# Shaping a minibinder against UPF0336 protein WY02_12695

The target was UPF0336 protein WY02_12695 from Pseudonocardiales, possibly a single domain of it: MVDQSWVGHSSDPVGPYQVGREKIREFAVAIGDGDPLFRDVDAARAAGHADLVAPPTFPTCFTMPVIEGFLREPAFGWDYTRMVHGDQRITFRRPVVAGDELTTVLHVDELRTRAGNHMLTLRCEVTDVAGEPVATTHSMLVSPAGEDTGGEGDA

The starting design was a 70-residue minibinder: SYLEVTLRRSPESLARLPSPELNRRFVQELARVQRSELVREVEERAKGVSEATVERKLSDDFTVIARLRR

This is the structural model for those sequences.
């Protein structure tokens, strides 16, 4: 059941995700960004990075599956088919670079029901092998509530 | 310093739930948010200050915000 008792829930760590050069290149092509930092190792190193730099929204490649995994939890009961993305924020402590091995932990930060909608805020904390923070994502998601009679009586 | 990038759906667009077309567009616009030009603009604004923000309306339905803190 979608309710406030989920606030403060944390997932088990997911990963490590291996950041590969070819995935970075494919992502850069897919988004239409030709910046040499995303495609040319020599350019990235000349700019002071250890390897190819991932574009700023690259973490979605490995954080979205973690979010989807939580939203499919049968005990949670989230209506995944009618949900809407309201806000997606990505904050970096440092750039993601090829060769990183990244671990994600999902947190349920907020869940409230207002005007017939469930409003859910999920936070993903991304860390490297040393346990140092790399990035944080916040996703605000909305799903209709109360339009079926199941929310109040079905537990 | 670090970079923060947000894609936000407008309040008016949220009020029209559900909208499968807007969900697909949200995913498409999220992928496009990382354009080097937006990041370069916020970096330019951050010169000489501790924090800079660029906000750009992409459409009636979506706004992108880039923020850089030193």
């Amino acid at each position: 059941m979608v309710d406030q008792s989920w606030v403060g829930h944390s997932s088990d760590p997911v990963g490590p995700y291996q950041v590969g050069r070819e995935k970075i290149r494919e992502f850069a092509v897919a988004i239409g960004d030709g910046d040499p930092l995303f495609r040319d190792v020599d350019a990235a190193r000349a700019a002071g990075h250890a390897d190819l730099v991932a574009p700023p929204t690259f973490p979605t490649c490995f954080t979205m599956p973690v979010i989807e995994g939580f939203l499919r939890e049968p005990a949670f009961g989230w209506d995944y088919t009618r949900m809407v993305h309201g806000d997606q924020r990505i904050t970096f402590r440092r750039p993601v670079v090829a060769g990183d091995e990244l671990t994600t932990v999902l947190h349920v930060d907020e869940l409230r029901t207002r005007a017939g909608n469930h409003m859910l805020t999920l936070r993903c904390e991304v860390t490297d092998v040393a346990g140092e923070p790399v990035a944080t994502t916040h996703s605000m998601l909305v799903s209709p509530a109360g339009e079926d009679t199941g929310g109040e009586g079905d537990a | 310093s670090y970079l923060e990038v947000t894609l936000r759906r407008s309040p008016e667009s949220l009020a029209r739930l559900p909208s499968p077309e807007l969900n697909r567009r949200f995913v498409q616009e999220l992928a496009r948010v990382q354009r080097s030009e937006l990041v370069r603009e916020v970096e330019e604004r951050a010169k000489g200050v501790s924090e800079a923000t660029v906000e750009r309306k992409l459409s009636d339905d979506f706004t992108v915000i880039a923020r850089l803190r030193r």

The site centred on a target strand running from Val84 to Phe92. The binder's first strand paired with it through backbone hydrogen bonds, while its second helix lay across target His85 to Gln88 and reached Pro56, Thr57 and Thr60.

All structures and binding outcomes here were computed predictions, not measurements. Each variant made one edit to the parent sequence, meaning the best design so far, and was compared with it.

## The paired strand and the neighbouring helix

The first edit, Arg9→Trp, replaced a binder strand residue that rested against target Val84 and Gly86 and shared a backbone hydrogen bond with the latter. The variant ranked worse. Tryptophan bonded to the target's His85 backbone, but the Gly86 pairing disappeared, as did a bond from binder Asn23 to target Met83. The bulky ring may have disturbed the alignment of the strands.

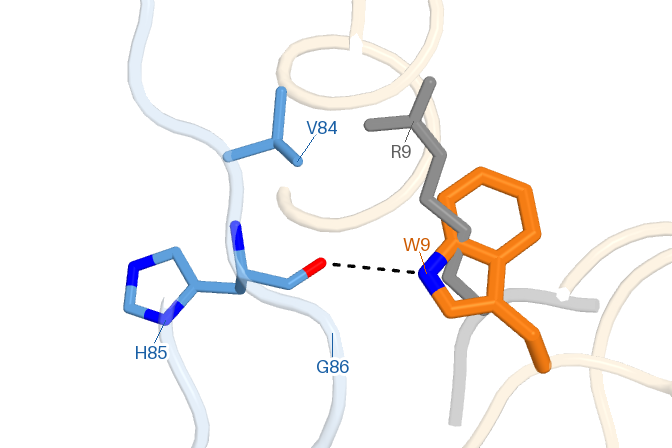
Arg9→Trp is shown with the old side chain gray, the new one orange, and target Val84, His85 and Gly86 blue. Throughout, dashed lines are the polar contacts of just the one model drawn; only those that persist from model to model count as bonds in the text.

At the strand's other end, Tyr2→Phe removed the hydroxyl from a ring lying against target Arg93. The ranking was essentially unchanged, and tyrosine stayed. Phenylalanine touched target Thr91, Phe92 and Arg93, while binder Val33 left target Thr57. The hydroxyl apparently contributed little.

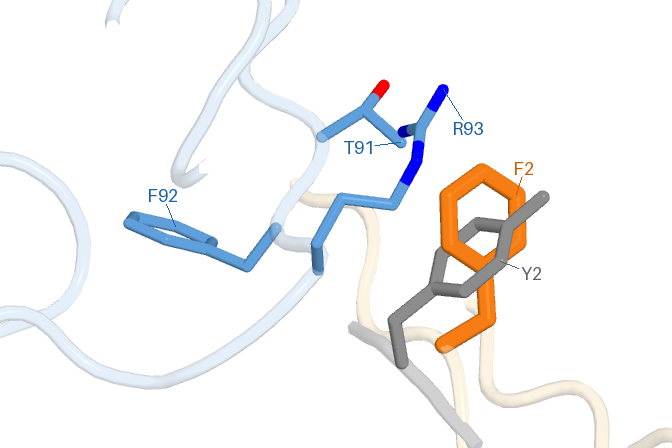
Tyr2→Phe appears beside target Thr91, Phe92 and Arg93.

In the second helix, Asn23→Glu changed a residue that touched target Val84 and hydrogen-bonded to the Met83 backbone. This was predicted to strengthen binding, and Glu23 entered the parent sequence. Glutamate traded the Met83 bond for bonds to the backbone and side chain of target His85, and binder Arg9 also gained a bond to that backbone. The longer side chain probably brought its hydrogen-bond acceptors within reach of the histidine.

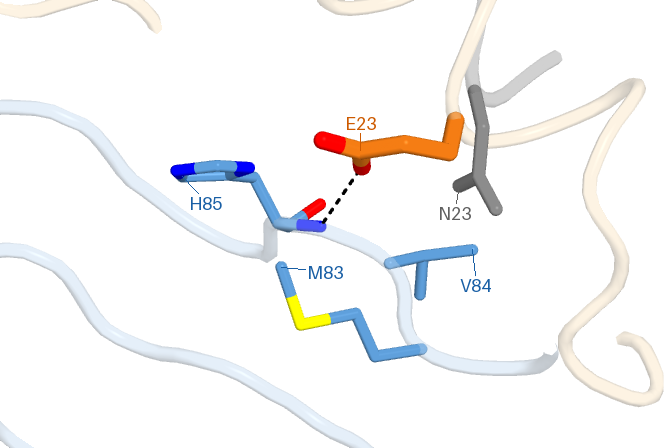
Asn23→Glu is drawn with target Met83, Val84 and His85.

Tyr2→Glu put an acid in place of the ring resting on target Arg93. The variant ranked better and was carried forward. Glu2 formed a salt bridge with that arginine. Since the two aromatic residues had performed alike, the complementary charge was the likely advantage.

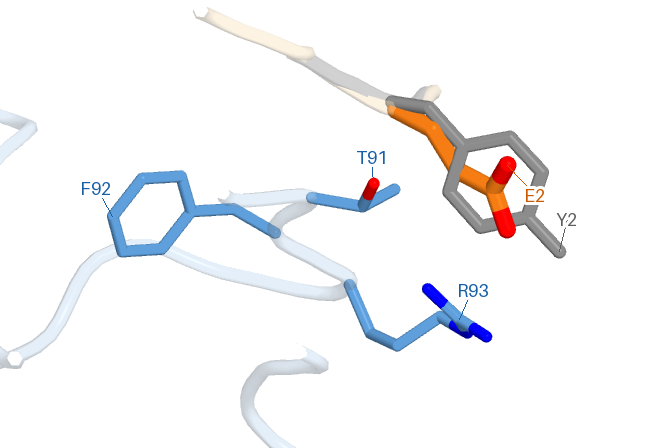
Tyr2→Glu is shown near target Thr91, Phe92 and Arg93.

Leu22→Phe enlarged a second-helix residue that only grazed target Val84. Predicted binding weakened sharply. Phenylalanine settled against Val84, and binder Leu14 gained contacts with target Gly86 and Val142. These additions did not explain the loss, a reminder that more contact need not mean a better fit.

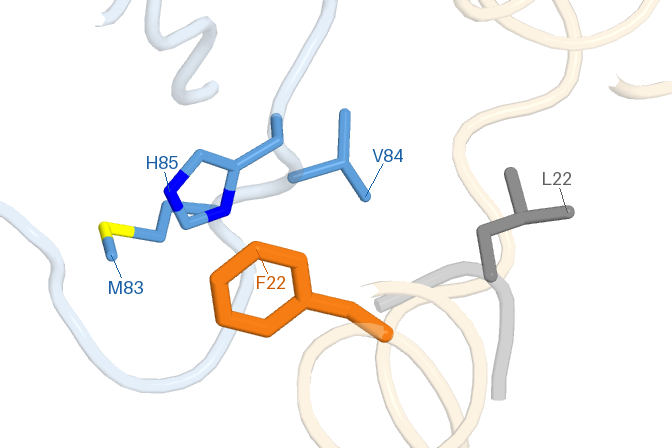
Target Met83, Val84 and His85 accompany Leu22→Phe.

## Side chains along the paired strand

Arg8→Ala shortened a side chain that formed a salt bridge with target Asp87. It ranked worse than the parent sequence. Alanine scarcely reached target Gly86 and Asp87, so the missing charge pair was the probable cost.

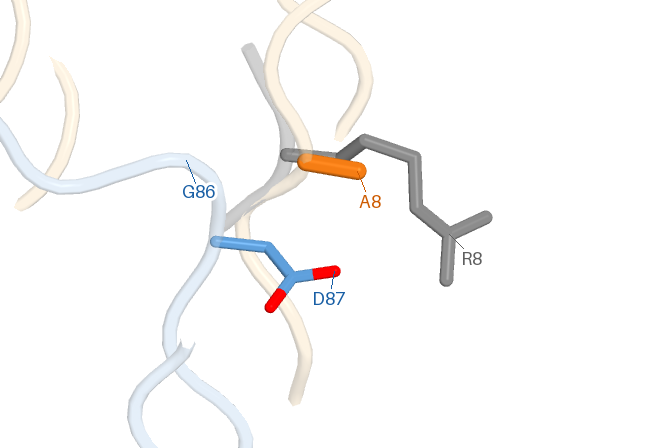
Arg8→Ala appears with target Gly86 and Asp87.

Next door, Leu7→Lys introduced a charge at a residue whose backbone paired with target Gln88. The edit was predicted to weaken binding greatly. The backbone bond survived, and binder Arg9 and Pro18 gained contacts with target Val84 and Arg82, respectively. The interface offered no clear cause, though leucine may have supported the binder's own fold.

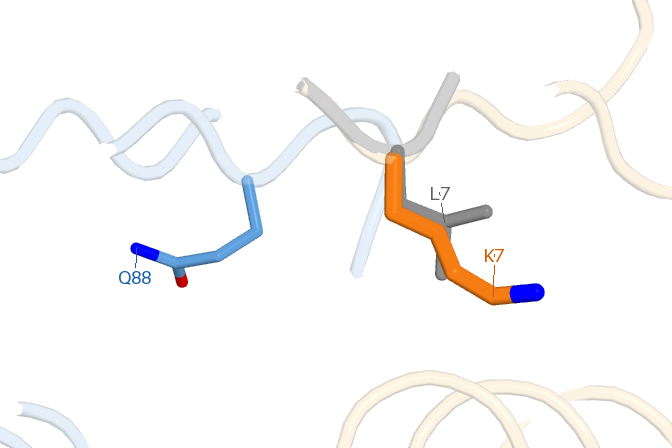
Leu7→Lys is drawn beside target Gln88.

Leu7→Thr placed a small, strand-friendly residue at the same position opposite target Gln88. This variant ranked far worse. The backbone bond again held, but binder Glu4, Pro18 and Glu23 lost packing against target Thr91, Val84 and His85, respectively. Together, the two replacements suggested that position 7 needed a sizeable nonpolar side chain.

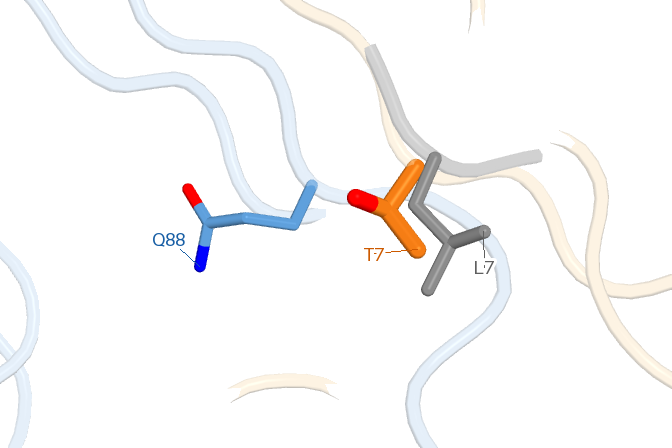
Target Gln88 is shown with Leu7→Thr.

Val5→Ile added a carbon to a residue whose backbone bonded to target Ile90. Predicted binding stayed about level, and the parent sequence kept valine. The pairing persisted, and binder Leu14 picked up a contact with target Val142. Both side chains are branched, hydrophobic and suited to strands, which probably made them interchangeable.

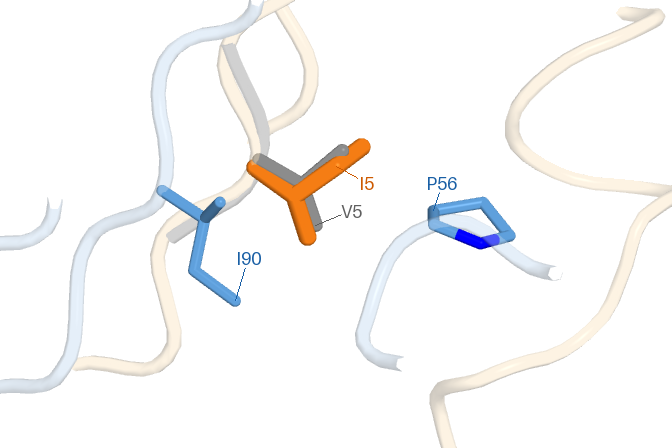
Val5→Ile appears near target Pro56 and Ile90.

Glu4→Tyr replaced a residue that lay against target Arg89 and Thr91, with a salt bridge to the first and a hydrogen bond to the second. The result ranked much worse. Tyrosine retained only the packing on Thr91, which apparently could not make up for the lost polar interactions.

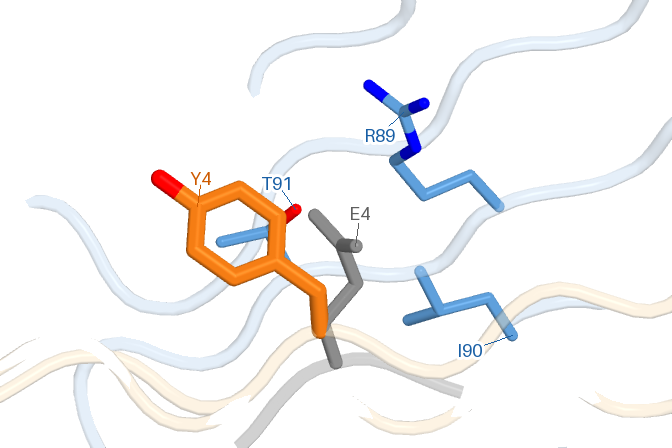
Glu4→Tyr is drawn with target Arg89, Ile90 and Thr91.

Just before the strand, Ser1→Phe altered a terminal residue in faint contact with target Phe92 and Arg93. A large weakening of binding was predicted. The ring leaned on Arg93, while binder Glu23 and Ser36 lost packing against target His85 and Asp35. Accommodating the ring may have shifted the binder across the site.

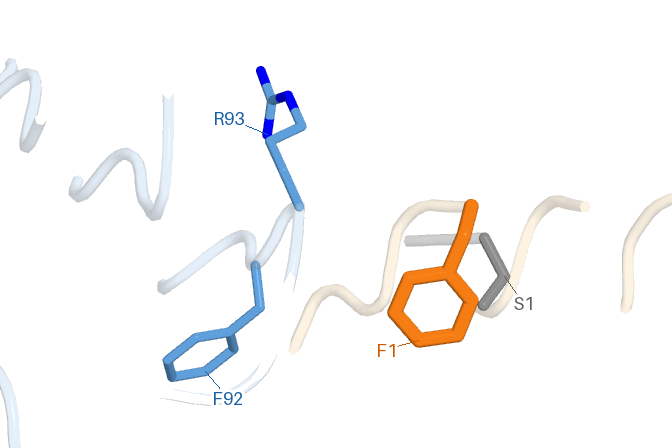
Ser1→Phe is shown beside target Phe92 and Arg93.

## The second helix and its surroundings

Phe26→Ser exchanged a helix residue covering target His85, Asp87 and Gln88 for a small polar one. The variant ranked far worse. Serine only brushed His85, and binder Arg8 lost its salt bridge to target Asp87, although binder Arg9 and Arg35 gained contacts. The ring probably filled a space between the helix and the target strand that serine could not.

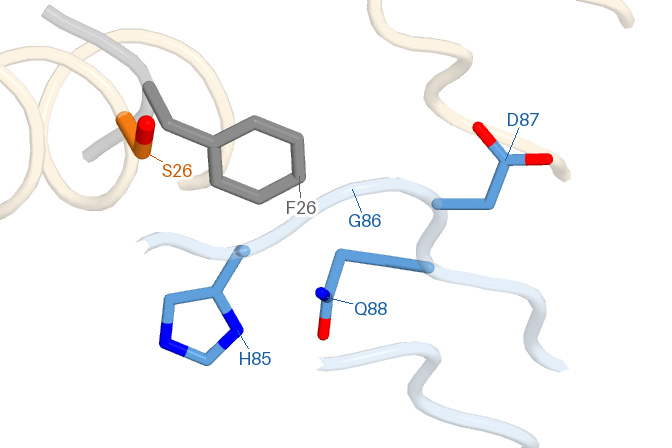
Phe26→Ser appears with target His85, Gly86, Asp87 and Gln88.

In the loop preceding that helix, Pro18→Tyr changed a residue nestled against target Val84 and Pro144. It was predicted to weaken binding. Tyrosine kept the Pro144 contact and hydrogen-bonded to target Asn117, but left Val84. Binder Glu4 also lost its salt bridge, and binder Arg9 lost contacts at target His85 and Gly86. Proline's rigidity may have held the loop in a useful shape.

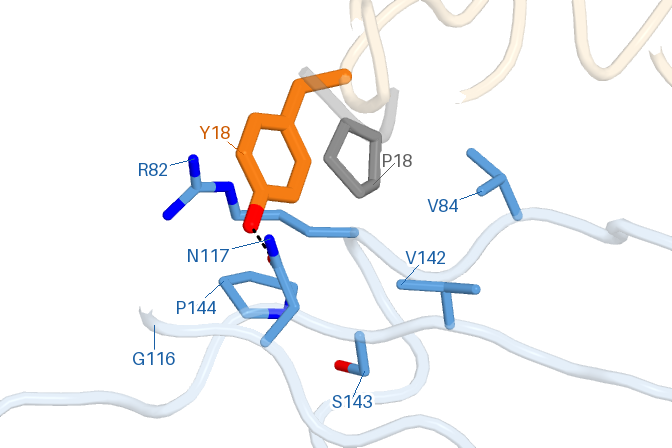
Pro18→Tyr is drawn among target residues including Val84, Asn117 and Pro144.

At the helix's end, Gln34→Gly removed a side chain that, in the parent sequence, only skimmed target Ile31 and Asp33. This variant ranked better, and Gly34 was retained. Glycine lay lightly against target Ile31, Phe38 and Pro55 to Thr57, while binder Arg35 now packed against Ile31 and bonded to its backbone. Glycine's small size or backbone freedom probably let its neighbour approach.

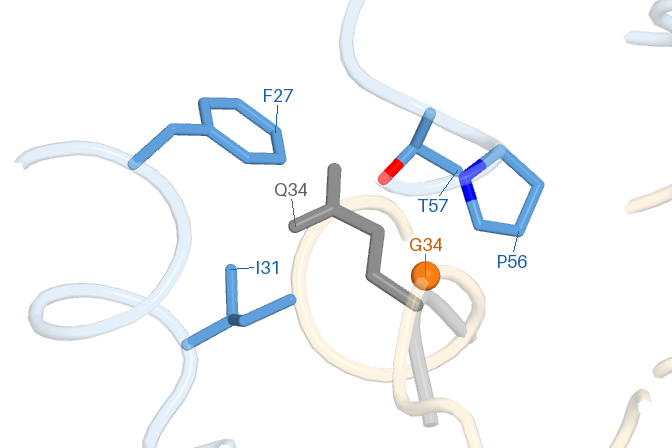
Gln34→Gly is shown with target Phe27, Ile31, Pro56 and Thr57.

On the binder's first strand, Leu3→Asn made a polar substitution where leucine touched target Pro56 and paired with the Phe92 backbone. The ranking worsened. Asparagine preserved the backbone bond but lost Pro56, suggesting that nonpolar contact with the proline ring mattered.

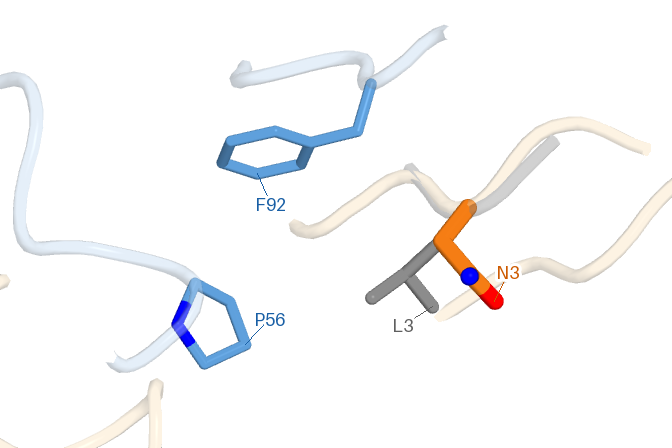
Leu3→Asn appears beside target Pro56 and Phe92.

Phe26→Ser was then applied to the parent sequence containing Gly34, where the ring still covered target His85, Asp87 and Gln88. Once more, predicted binding was far weaker. Serine made only glancing contact with His85 and Gln88, and binder Arg35 lost its packing on target Ile31. Binder Arg8 kept its salt bridge this time, pointing to the missing ring as the shared cause.

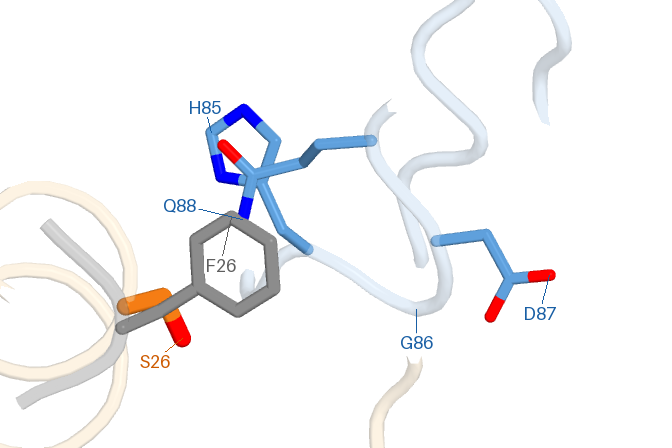
Target His85, Gly86, Asp87 and Gln88 are drawn with Phe26→Ser.

## The whole interface

The best design combined Tyr2→Glu, Asn23→Glu and Gln34→Gly. It ranked far better than the start, and its interface was predicted with confidence.

Its sequence was: SELEVTLRRSPESLARLPSPELERRFVQELARVGRSELVREVEERAKGVSEATVERKLSDDFTVIARLRR

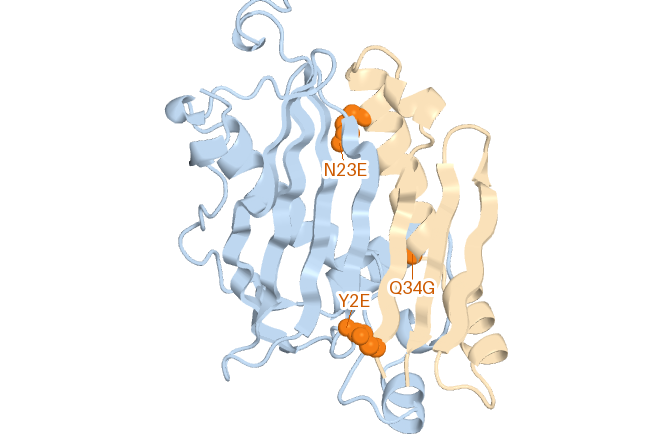
The final complex is shown with the target pale blue, the binder pale orange, and side chains that differ from the start as orange spheres.

The predictions favored a binder strand paired with target Gly86, Gln88, Ile90 and Phe92, carrying charges that complemented the residues alongside. Binder Glu2, Glu4 and Arg8 met target Arg93, Arg89 and Asp87, respectively. Around target His85, they favored hydrogen bonds from binder Glu23 and Arg9, together with the aromatic bulk of Phe26.

Elsewhere on the binder, they favored leucine at positions 3 and 7, valine or isoleucine at 5, proline at 18, and glycine at 34, where the chain approached target Ile31. The changes to avoid, by these predictions, were large rings at positions 1, 4, 9, 18 and 22, polar replacements at 3, 7 and 26, and removal of the strand's salt bridges.